The binder covers a surface of the UPF0102 protein GCM10007877_21000, from Gammaproteobacteria, made up of a helix rich in basic residues, the loop and strand that follow it, and the C-terminal tail.

Target sequence: MFPPFKPSKPQKPSHPSPSKASNSSPSSSGQLAEQAAKVHLESQGLQWVNSNYRCKMGEIDLIMLDGNTLVFVEVRLRKRNHFATALESITPRKQQKIIKAAHRFLSQHPHFQHHNCRFDVIGMDYTSNKPCNIEWITSAFDAY

Starting antibody Fv: VH: QITLKESGPTLVKPTQTLTLTCTVSGFSLTLASVHWIRQPPGKALEWLGVIHSAGRKEYNAAFMSRLTITKDNSKNQVVLTMNNMDPVDTATYYCARGPRLITNFQYWGQGTLVTVSS VL: DIQMTQSPSSLSASVGDRVTITCKASQDIDDNLAWYQQKPGKAPKLLIYDATNRITGVPDRFSGSGYGTDFTFTISSLQPEDIATYFCQQNDSIQITFGQGTKLEIK

Folding the sequences together gives this model.
């Protein structure tokens, strides 16, 4: 079995949040949601691999390891008073973009070529600068 | 050495229920989706439905009132049930899956011809 | 549902000819299109995914192009073993649909 992946290069922010006013940036809320999702997944025993992976085909919010399984994670902020699951908020077109980005990631990182893969979704509410009501859906969708 | 193989009856009478089993090898049903697709003689392929790795199901809207797809992960079996068969349902029935992370059907069973007639 | 319309429905060509088959989607499907080869009595064989990418082991005489609604499949130099029916498939939606096929014969 492969040992746990250690990052081959340090993570660095691809798109740091603007240093403008701290009140009301959607990018700021999105960055906090992604960090909360990462911390939550780490508390469940997953290892961080990459954040905000981007390629021409699409983007992936978080990439984690769960044992021998490479986990591609989409993080969703639910709108207030919206009761749909986090998965229901991801269109088929968005799913396809995530799947294509995952395929590109594997082509660039051949040491993962024998790992299992899955797509997870984390949804959360975000009120008063606090993420809450974290919903983690494992194997939320498959490649189709 | 991924394989899929369809099995079941080759002759069904109108109004009867068709049950086909797809037996898979070389992968786990907990890690991949399996689709059912049929082809009437001389006609286009028709997608019937899918059972996903986590067990969620999706059906072709045109057939969804008559279809059930189930699986038994430990037996490596995916089962298609189609009610109220009609002669127009005569077709070769396939089960299929894609490669890892490529969203199209690379791996097909050999197919089984099901004839619906009196 | 997304309808996939192929042209032509049948085609005769000589060994060595360039063959072109088109597929039109009823709506924008980005590059979410695959091409298959099917020989009589056999299951379909996936040749091209995401409109342009060959599956490993598929000869490079097979190619695909297009984006949006209009897609083209090309065999650059027809070989005797290429006798088959060819068809497209969209996966922009989980309601997967296939083209009606193009029967290719060698004359």
């Amino acid at each position: 079995m492969f040992p746990p992946f250690k990052p081959s290069k340090p993570q660095k922010p691809s798109h740091p949040s603007p240093s403008k006013a701290s009140n009301s940036s959607p990018s700021s809320s999105g960055q906090l949601a992604e960090q909360a999702a990462k911390v939550h997944l780490e508390s469940q025993g997953l290892q961080w691999v990459n954040s905000n992976y981007r390629c021409k085909m699409g983007e992936i919010d978080l990439i984690m390891l769960d044992g021998n399984t490479l986990v591609f994670v989409e993080v969703r902020l639910r709108k207030r008073n919206h009761f749909a699951t986090a998965l229901e908020s991801i269109t088929p077109r968005k799913q396809q973009k995530i799947i294509k980005a995952a395929h590109r990631f594997l082509s660039q990182h051949p040491h993962f070529q024998h790992h299992n893969c899955r797509f997870d979704v984390i949804g959360m509410d975000y009120t008063s600068n606090k993420p809450c009501n974290i919903e983690w859906i494992t194997s939320a969708f498959d490649a189709y | 050495q991924i394989t899929l193989k369809e099995s079941g009856p080759t002759l069904v009478k109108p109004t009867q229920t068709l049950t086909l089993t797809c037996t898979v090898s070389g992968f786990s049903l907990t890690l991949a989706s399996v689709h059912w697709i049929r082809q009437p003689p001389g006609k286009a392929l028709e997608w019937l439905g899918v059972i996903h790795s986590a067990g969620r199901k999706e059906y072709n809207a045109a057939f969804m009132s008559r279809l059930t797809i189930t699986k038994d992960n430990s037996k490596n079996q995916v089962v298609l049930t189609m009610n109220n068969m009609d002669p127009v349902d005569t077709a070769t029935y396939y089960c299929a899956r894609g490669p890892r992370l490529i969203t199209n059907f690379q791996y097909w069973g050999q197919g089984t011809l099901v004839t619906v007639s009196s | 549902d997304i309808q996939m319309t192929q042209s032509p429905s049948s085609l005769s060509a000589s060994v060595g000819d360039r063959v072109t088959i088109t597929c039109k989607a009823s709506q924008d499907i980005d590059d979410n299109l695959a091409w298959y080869q099917q020989k009589p009595g056999k299951a379909p064989k996936l040749l091209i995914y995401d409109a342009t990418n060959r599956i490993t082991g598929v000869p490079d005489r097979f190619s695909g192009s297009g984006y949006g609604t209009d897609f083209t499949f090309t065999i650059s130099s027809l070989q005797p073993e290429d006798i088959a029916t060819y068809f497209c498939q969209q996966n922009d939606s989980i309601q997967i649909t296939f083209g009606q096929g193009t029967k290719l014969e060698i004359k």

Binder residues carry H: for the heavy chain or L: for the light chain, and residues without a prefix belong to the target. Numbering runs sequentially along each chain rather than by an antibody scheme. All structures here are computer models, and effects on binding are predicted from them, not measured.

Problem 1. H:S33, in CDR-H1, hydrogen-bonds to D142 in the target's tail. How does H:S33A compare with the start?

Solution. It ranks higher and becomes the working design. Alanine rests against D142, while H:H52 gains a hydrogen bond to that residue. The serine hydroxyl is probably dispensable because the histidine can take over its role.

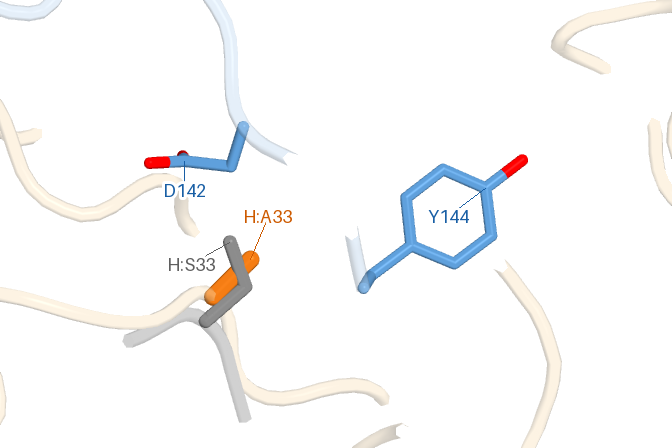
H:S33A beside target D142 and Y144, with the old side chain gray, the new one orange and the target's residues blue. The close-ups each come from a single predicted structure, whose polar contacts are dashed; the text counts only contacts that most of the models share.

Problem 2. H:L31 lies against N116, and the backbone of L:D28 hydrogen-bonds to R93. What does H:L31F + L:D28K do?

Solution. The pair ranks lower and is dropped. Both contacts survive, but L:D30 stops packing against R93. A lysine near that arginine may be unfavorable, although the bulkier phenylalanine could also be responsible.

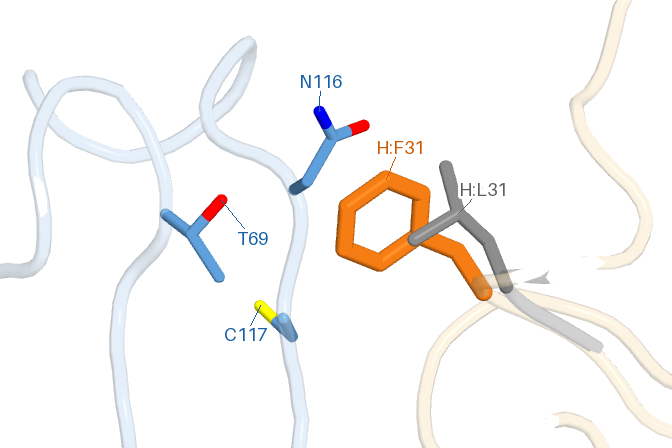
H:L31F with target T69, N116 and C117.

Problem 3. H:R100, in CDR-H3, hydrogen-bonds to the backbone of F112, Q113 and H115 and leans on Q113. How does H:R100N fare?

Solution. It ranks far lower, so arginine stays. Asparagine only grazes C117 and A143, and H:T103 loses its hold on Q96. New contacts, including an L:D28 salt bridge to R93, do not compensate. Asparagine is probably too short to reach the carbonyls at the helix's end, and it lacks the positive charge that suits them.

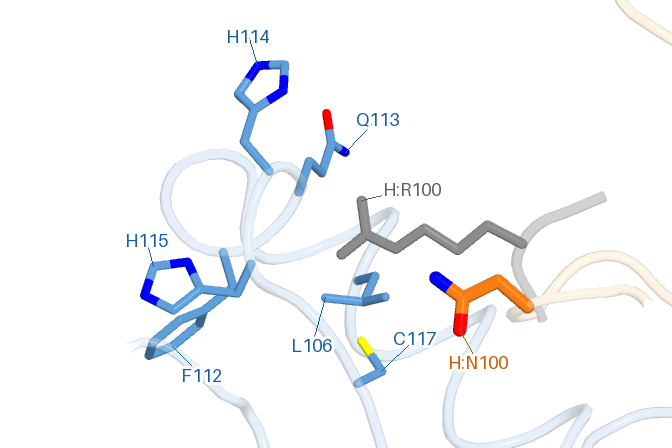
H:R100N with target F112, Q113, H115 and C117.

Problem 4. H:N104, in CDR-H3, brushes Y144, while L:D28 bonds to R93 through its backbone. Where does H:N104F + L:D28L land?

Solution. This variant ranks far lower and is set aside. It cannot be placed reliably on the target, so contacts offer no explanation, and neither substitution can be singled out.

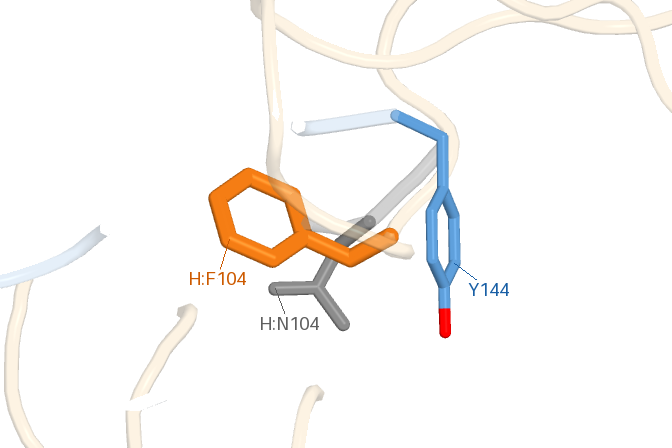
H:N104F, overlaid on the working design's pose, with target Y144.

Problem 5. H:R56, in CDR-H2, touches L87 and hydrogen-bonds to the backbone of A140. What follows from H:R56G?

Solution. The design ranks lower, and the substitution is not kept. Glycine makes no lasting contact, and packing is also lost between H:H35 and Y144 and between H:T103 and Q96. Removing the side chain likely gives up useful contact with nothing in return.

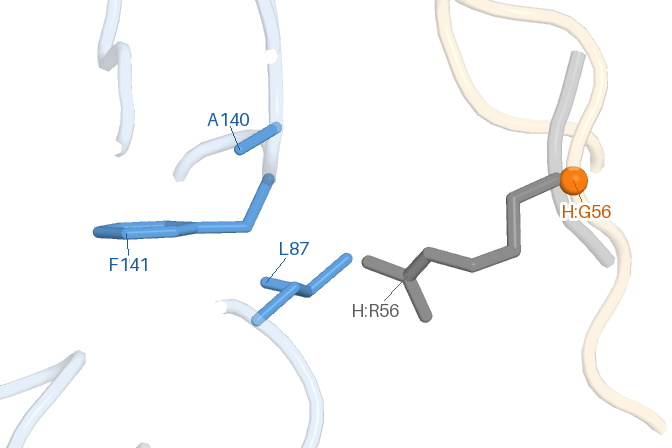
H:R56G with target L87, A140 and F141.

Problem 6. H:S53, in CDR-H2, hydrogen-bonds to D142 through both backbone and side chain. What is the effect of H:S53K?

Solution. Lysine ranks far lower, and serine remains. Modelling yields no trustworthy arrangement of the complex. Although its charge complements D142, lysine may be too long for a site where a small hydroxyl bonds at close range.

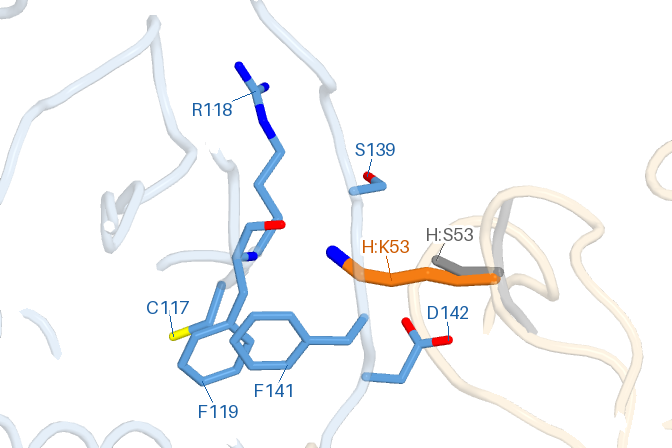
H:S53K, overlaid on the working design's pose, with target R118, S139, F141 and D142.

Problem 7. H:R100 bonds to the backbone of F112, Q113 and H115, whereas L:Q95, in CDR-L3, has no consistent partner on the target. How does H:R100K + L:Q95T rank?

Solution. It ranks higher, and both substitutions join the working design. Lysine keeps the bonds to Q113 and H115 and lies against C117, while threonine stays out of steady contact. H:A32, H:A33 and H:R97 gain contacts with Y144, though some packing is lost, including that of H:L31 on N116. A long, positive side chain seems to suit heavy position 100, but credit cannot be divided between the two changes.

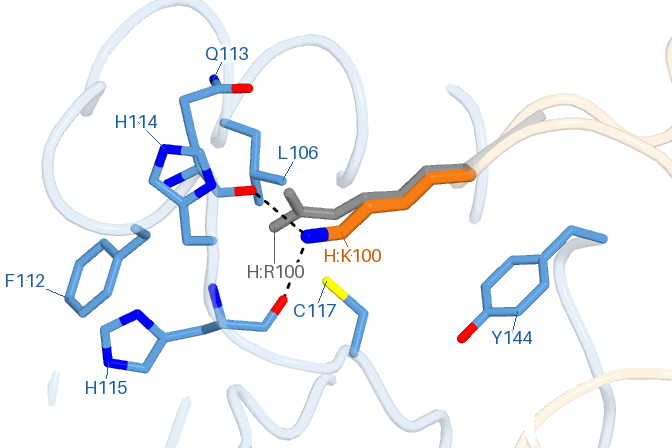
H:R100K with target Q113, H115, C117 and Y144.

Problem 8. H:K100 engages Q113, H115 and C117, and L:D31 forms a salt bridge with the target's own K100. What happens with H:K100P + L:D31N?

Solution. The result ranks far lower and is discarded. No dependable pose emerges. Proline cannot donate lysine's hydrogen bonds and asparagine cannot form a salt bridge, so either loss could plausibly matter.

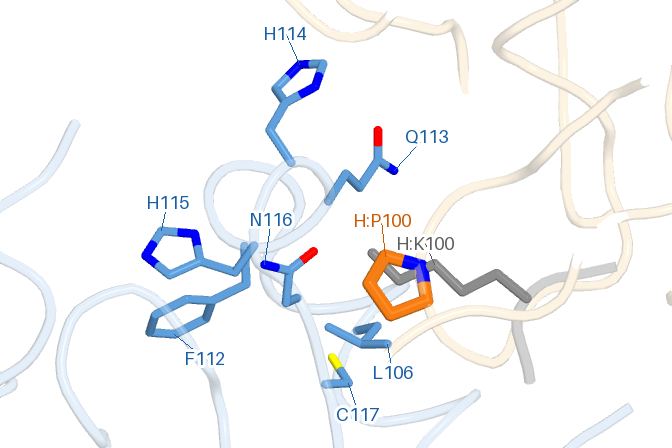
H:K100P with target Q113, H115, N116 and C117.

Problem 9. H:R56 contacts L87 and A140, and H:P99, in CDR-H3, skims A143 and Y144. How does H:R56W + H:P99K compare?

Solution. Ranking higher, it becomes the working design. Tryptophan packs against L87 without the A140 bond, and lysine remains at the fringe of the tail. H:L31 now meets N116 and Y144 and H:H52 packs against D142, while H:I102 and H:T103 lose hydrogen bonds. A broad nonpolar ring plausibly suits L87, but this round isolates neither substitution.

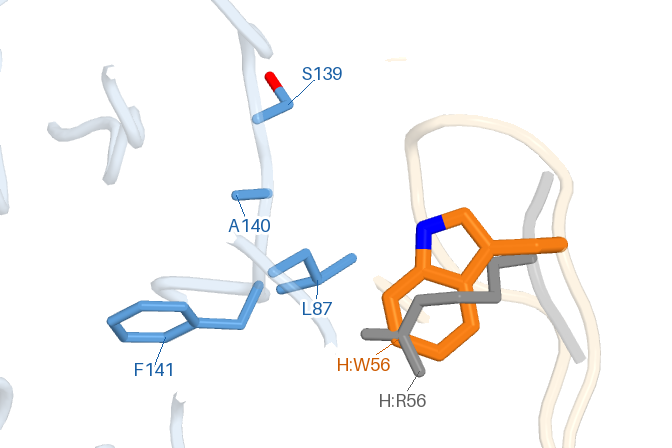
H:R56W with target L87, S139, A140 and F141.

Problem 10. H:K99 makes only glancing contact with A143 and Y144. What does H:K99I bring?

Solution. It ranks far lower, so lysine is retained. Isoleucine touches the tail just as lightly, so direct contacts do not explain the drop. Elsewhere, H:L31 and H:A32 lose their packing, while H:W56 reaches target Q95 and L:D50 reaches H103. The position may therefore influence how the loops sit on the target.

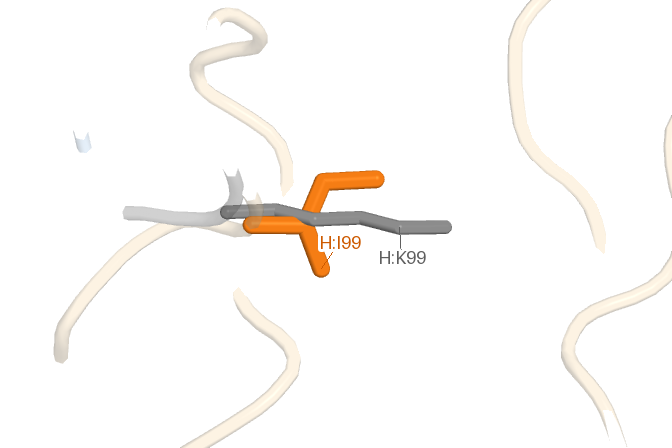
H:K99I, with no target residue near enough to be drawn.

Problem 11. H:I102, in CDR-H3, grazes H103 and A143, and L:N91, in CDR-L3, hydrogen-bonds to Q96. Where does H:I102L + L:N91H stand?

Solution. It ranks far lower and is not carried forward. Leucine stays peripheral, and histidine both bonds to and packs against Q96. H:T103 gains contacts, but H:L101 loses its backbone bond with A143, and H:L31 leaves Y144. A poorer fit to the tail, caused by either substitution, may outweigh the gains.

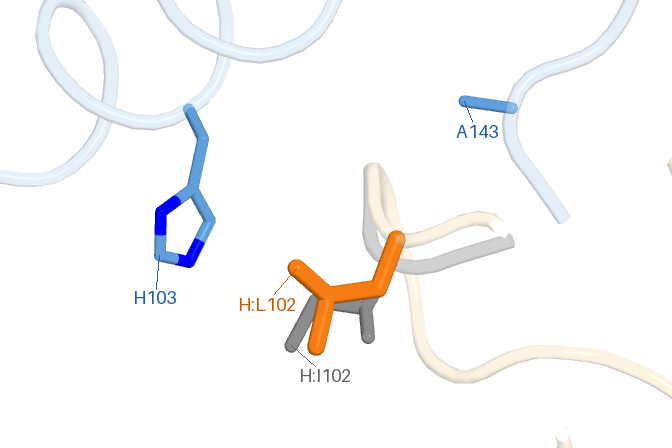
H:I102L with target H103 and A143.

Problem 12. H:W56 rests on L87, and L:D50, in CDR-L2, rests on target K100. What comes of H:W56L + L:D50W?

Solution. The variant ranks about level, leaving the working design unchanged. Leucine loses touch with L87, while the new tryptophan spans target K100 and H103. H:K100 no longer packs against C117, and L:N91 loses its bond to Q96. Gains and losses may roughly cancel.

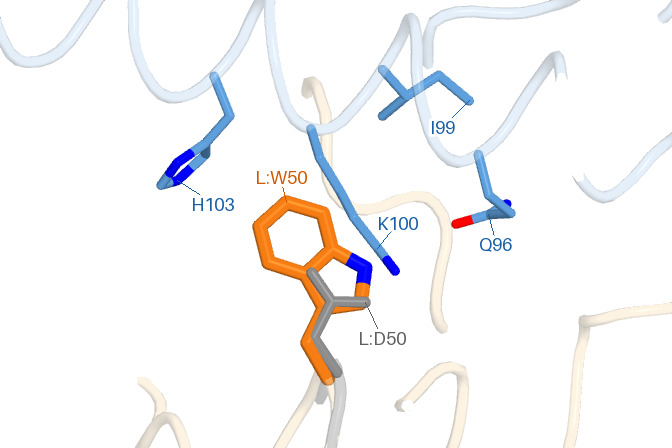
L:D50W with target Q96, I99, K100 and H103.

Problem 13. H:H52 bonds to and lies against D142, while H:T103 lightly touches Q96, I99 and the tail. How does H:H52R + H:T103P fare?

Solution. Its rank is about the same, and neither substitution is adopted. Arginine forms a salt bridge with D142, and proline merely brushes Q96. One polar partner for D142 seems able to replace another, and the threonine may have had little contact to lose.

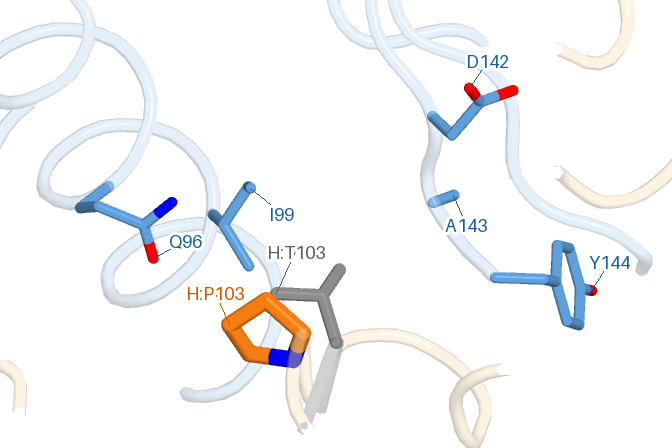
H:T103P with target Q96, I99, D142, A143 and Y144.

Problem 14. The framework residue L:Y49 just reaches H103, and L:D50 lies against target K100. What does L:Y49I + L:D50L do?

Solution. The pair ranks far lower, and the working design stands. Isoleucine has no stable contact, leucine still meets K100, and L:N91 now bonds to Q96 through its backbone. Lost charge alone is an unconvincing reason, since the variant with L:D50W holds level. Having no aromatic ring near H103 may matter, but the two effects are not separated.

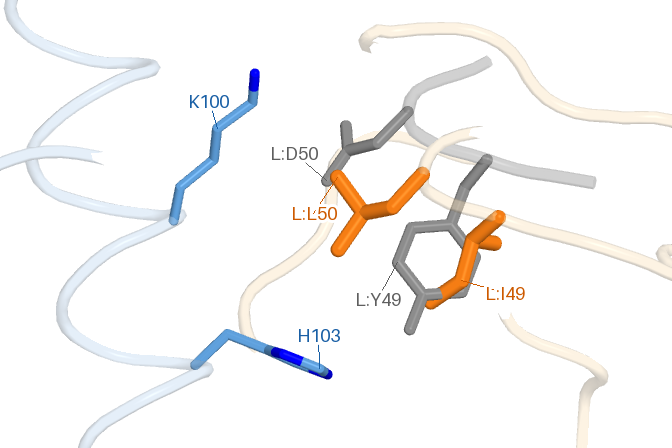
L:Y49I + L:D50L with target K100 and H103.

The best design overall is that of round 9, carrying H:S33A + H:R56W + H:P99K + H:R100K + L:Q95T. It ranks far higher than the start, and its interface is predicted with confidence.

Final sequence: VH: QITLKESGPTLVKPTQTLTLTCTVSGFSLTLAAVHWIRQPPGKALEWLGVIHSAGWKEYNAAFMSRLTITKDNSKNQVVLTMNNMDPVDTATYYCARGKKLITNFQYWGQGTLVTVSS VL: DIQMTQSPSSLSASVGDRVTITCKASQDIDDNLAWYQQKPGKAPKLLIYDATNRITGVPDRFSGSGYGTDFTFTISSLQPEDIATYFCQQNDSITITFGQGTKLEIK

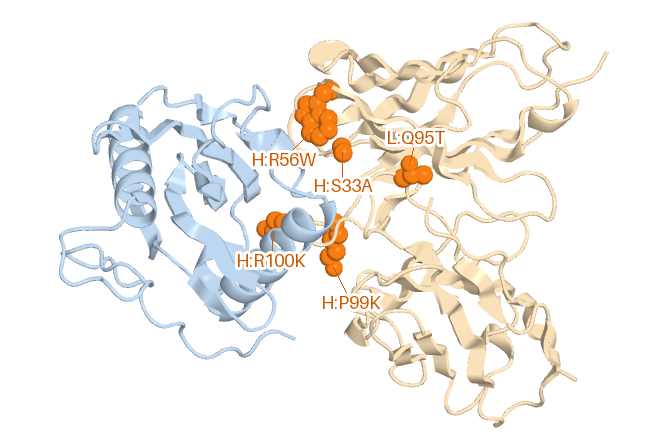
The whole final complex, with the target pale blue, the binder pale orange and the side chains that differ from the start as orange spheres.

The predictions favor a heavy chain that holds the target's tail and the end of its helix. Small H:A33 and H:S53 sit at D142, with a polar partner, histidine or possibly arginine, at heavy position 52, while CDR-H1 packs around Y144. Heavy position 100 calls for a long, positive hydrogen-bond donor to reach the backbone of Q113 and H115. H:L101, never varied, supplies nonpolar packing against A102, H103, L106, C117 and F119. H:W56 against L87 is favored in combination with H:K99.

On the light chain, the modelled interface matches acidic side chains to the basic helix: L:D30 and L:D92 pair with R93, and L:D31 with target K100, while L:N91 bonds to Q96.

In the heavy chain, the predictions disfavor lysine at 53, glycine at 56, isoleucine at 99 and asparagine at 100. They also weigh against making light positions 49 and 50 both aliphatic, and against assuming that a residue with little direct contact is free to change.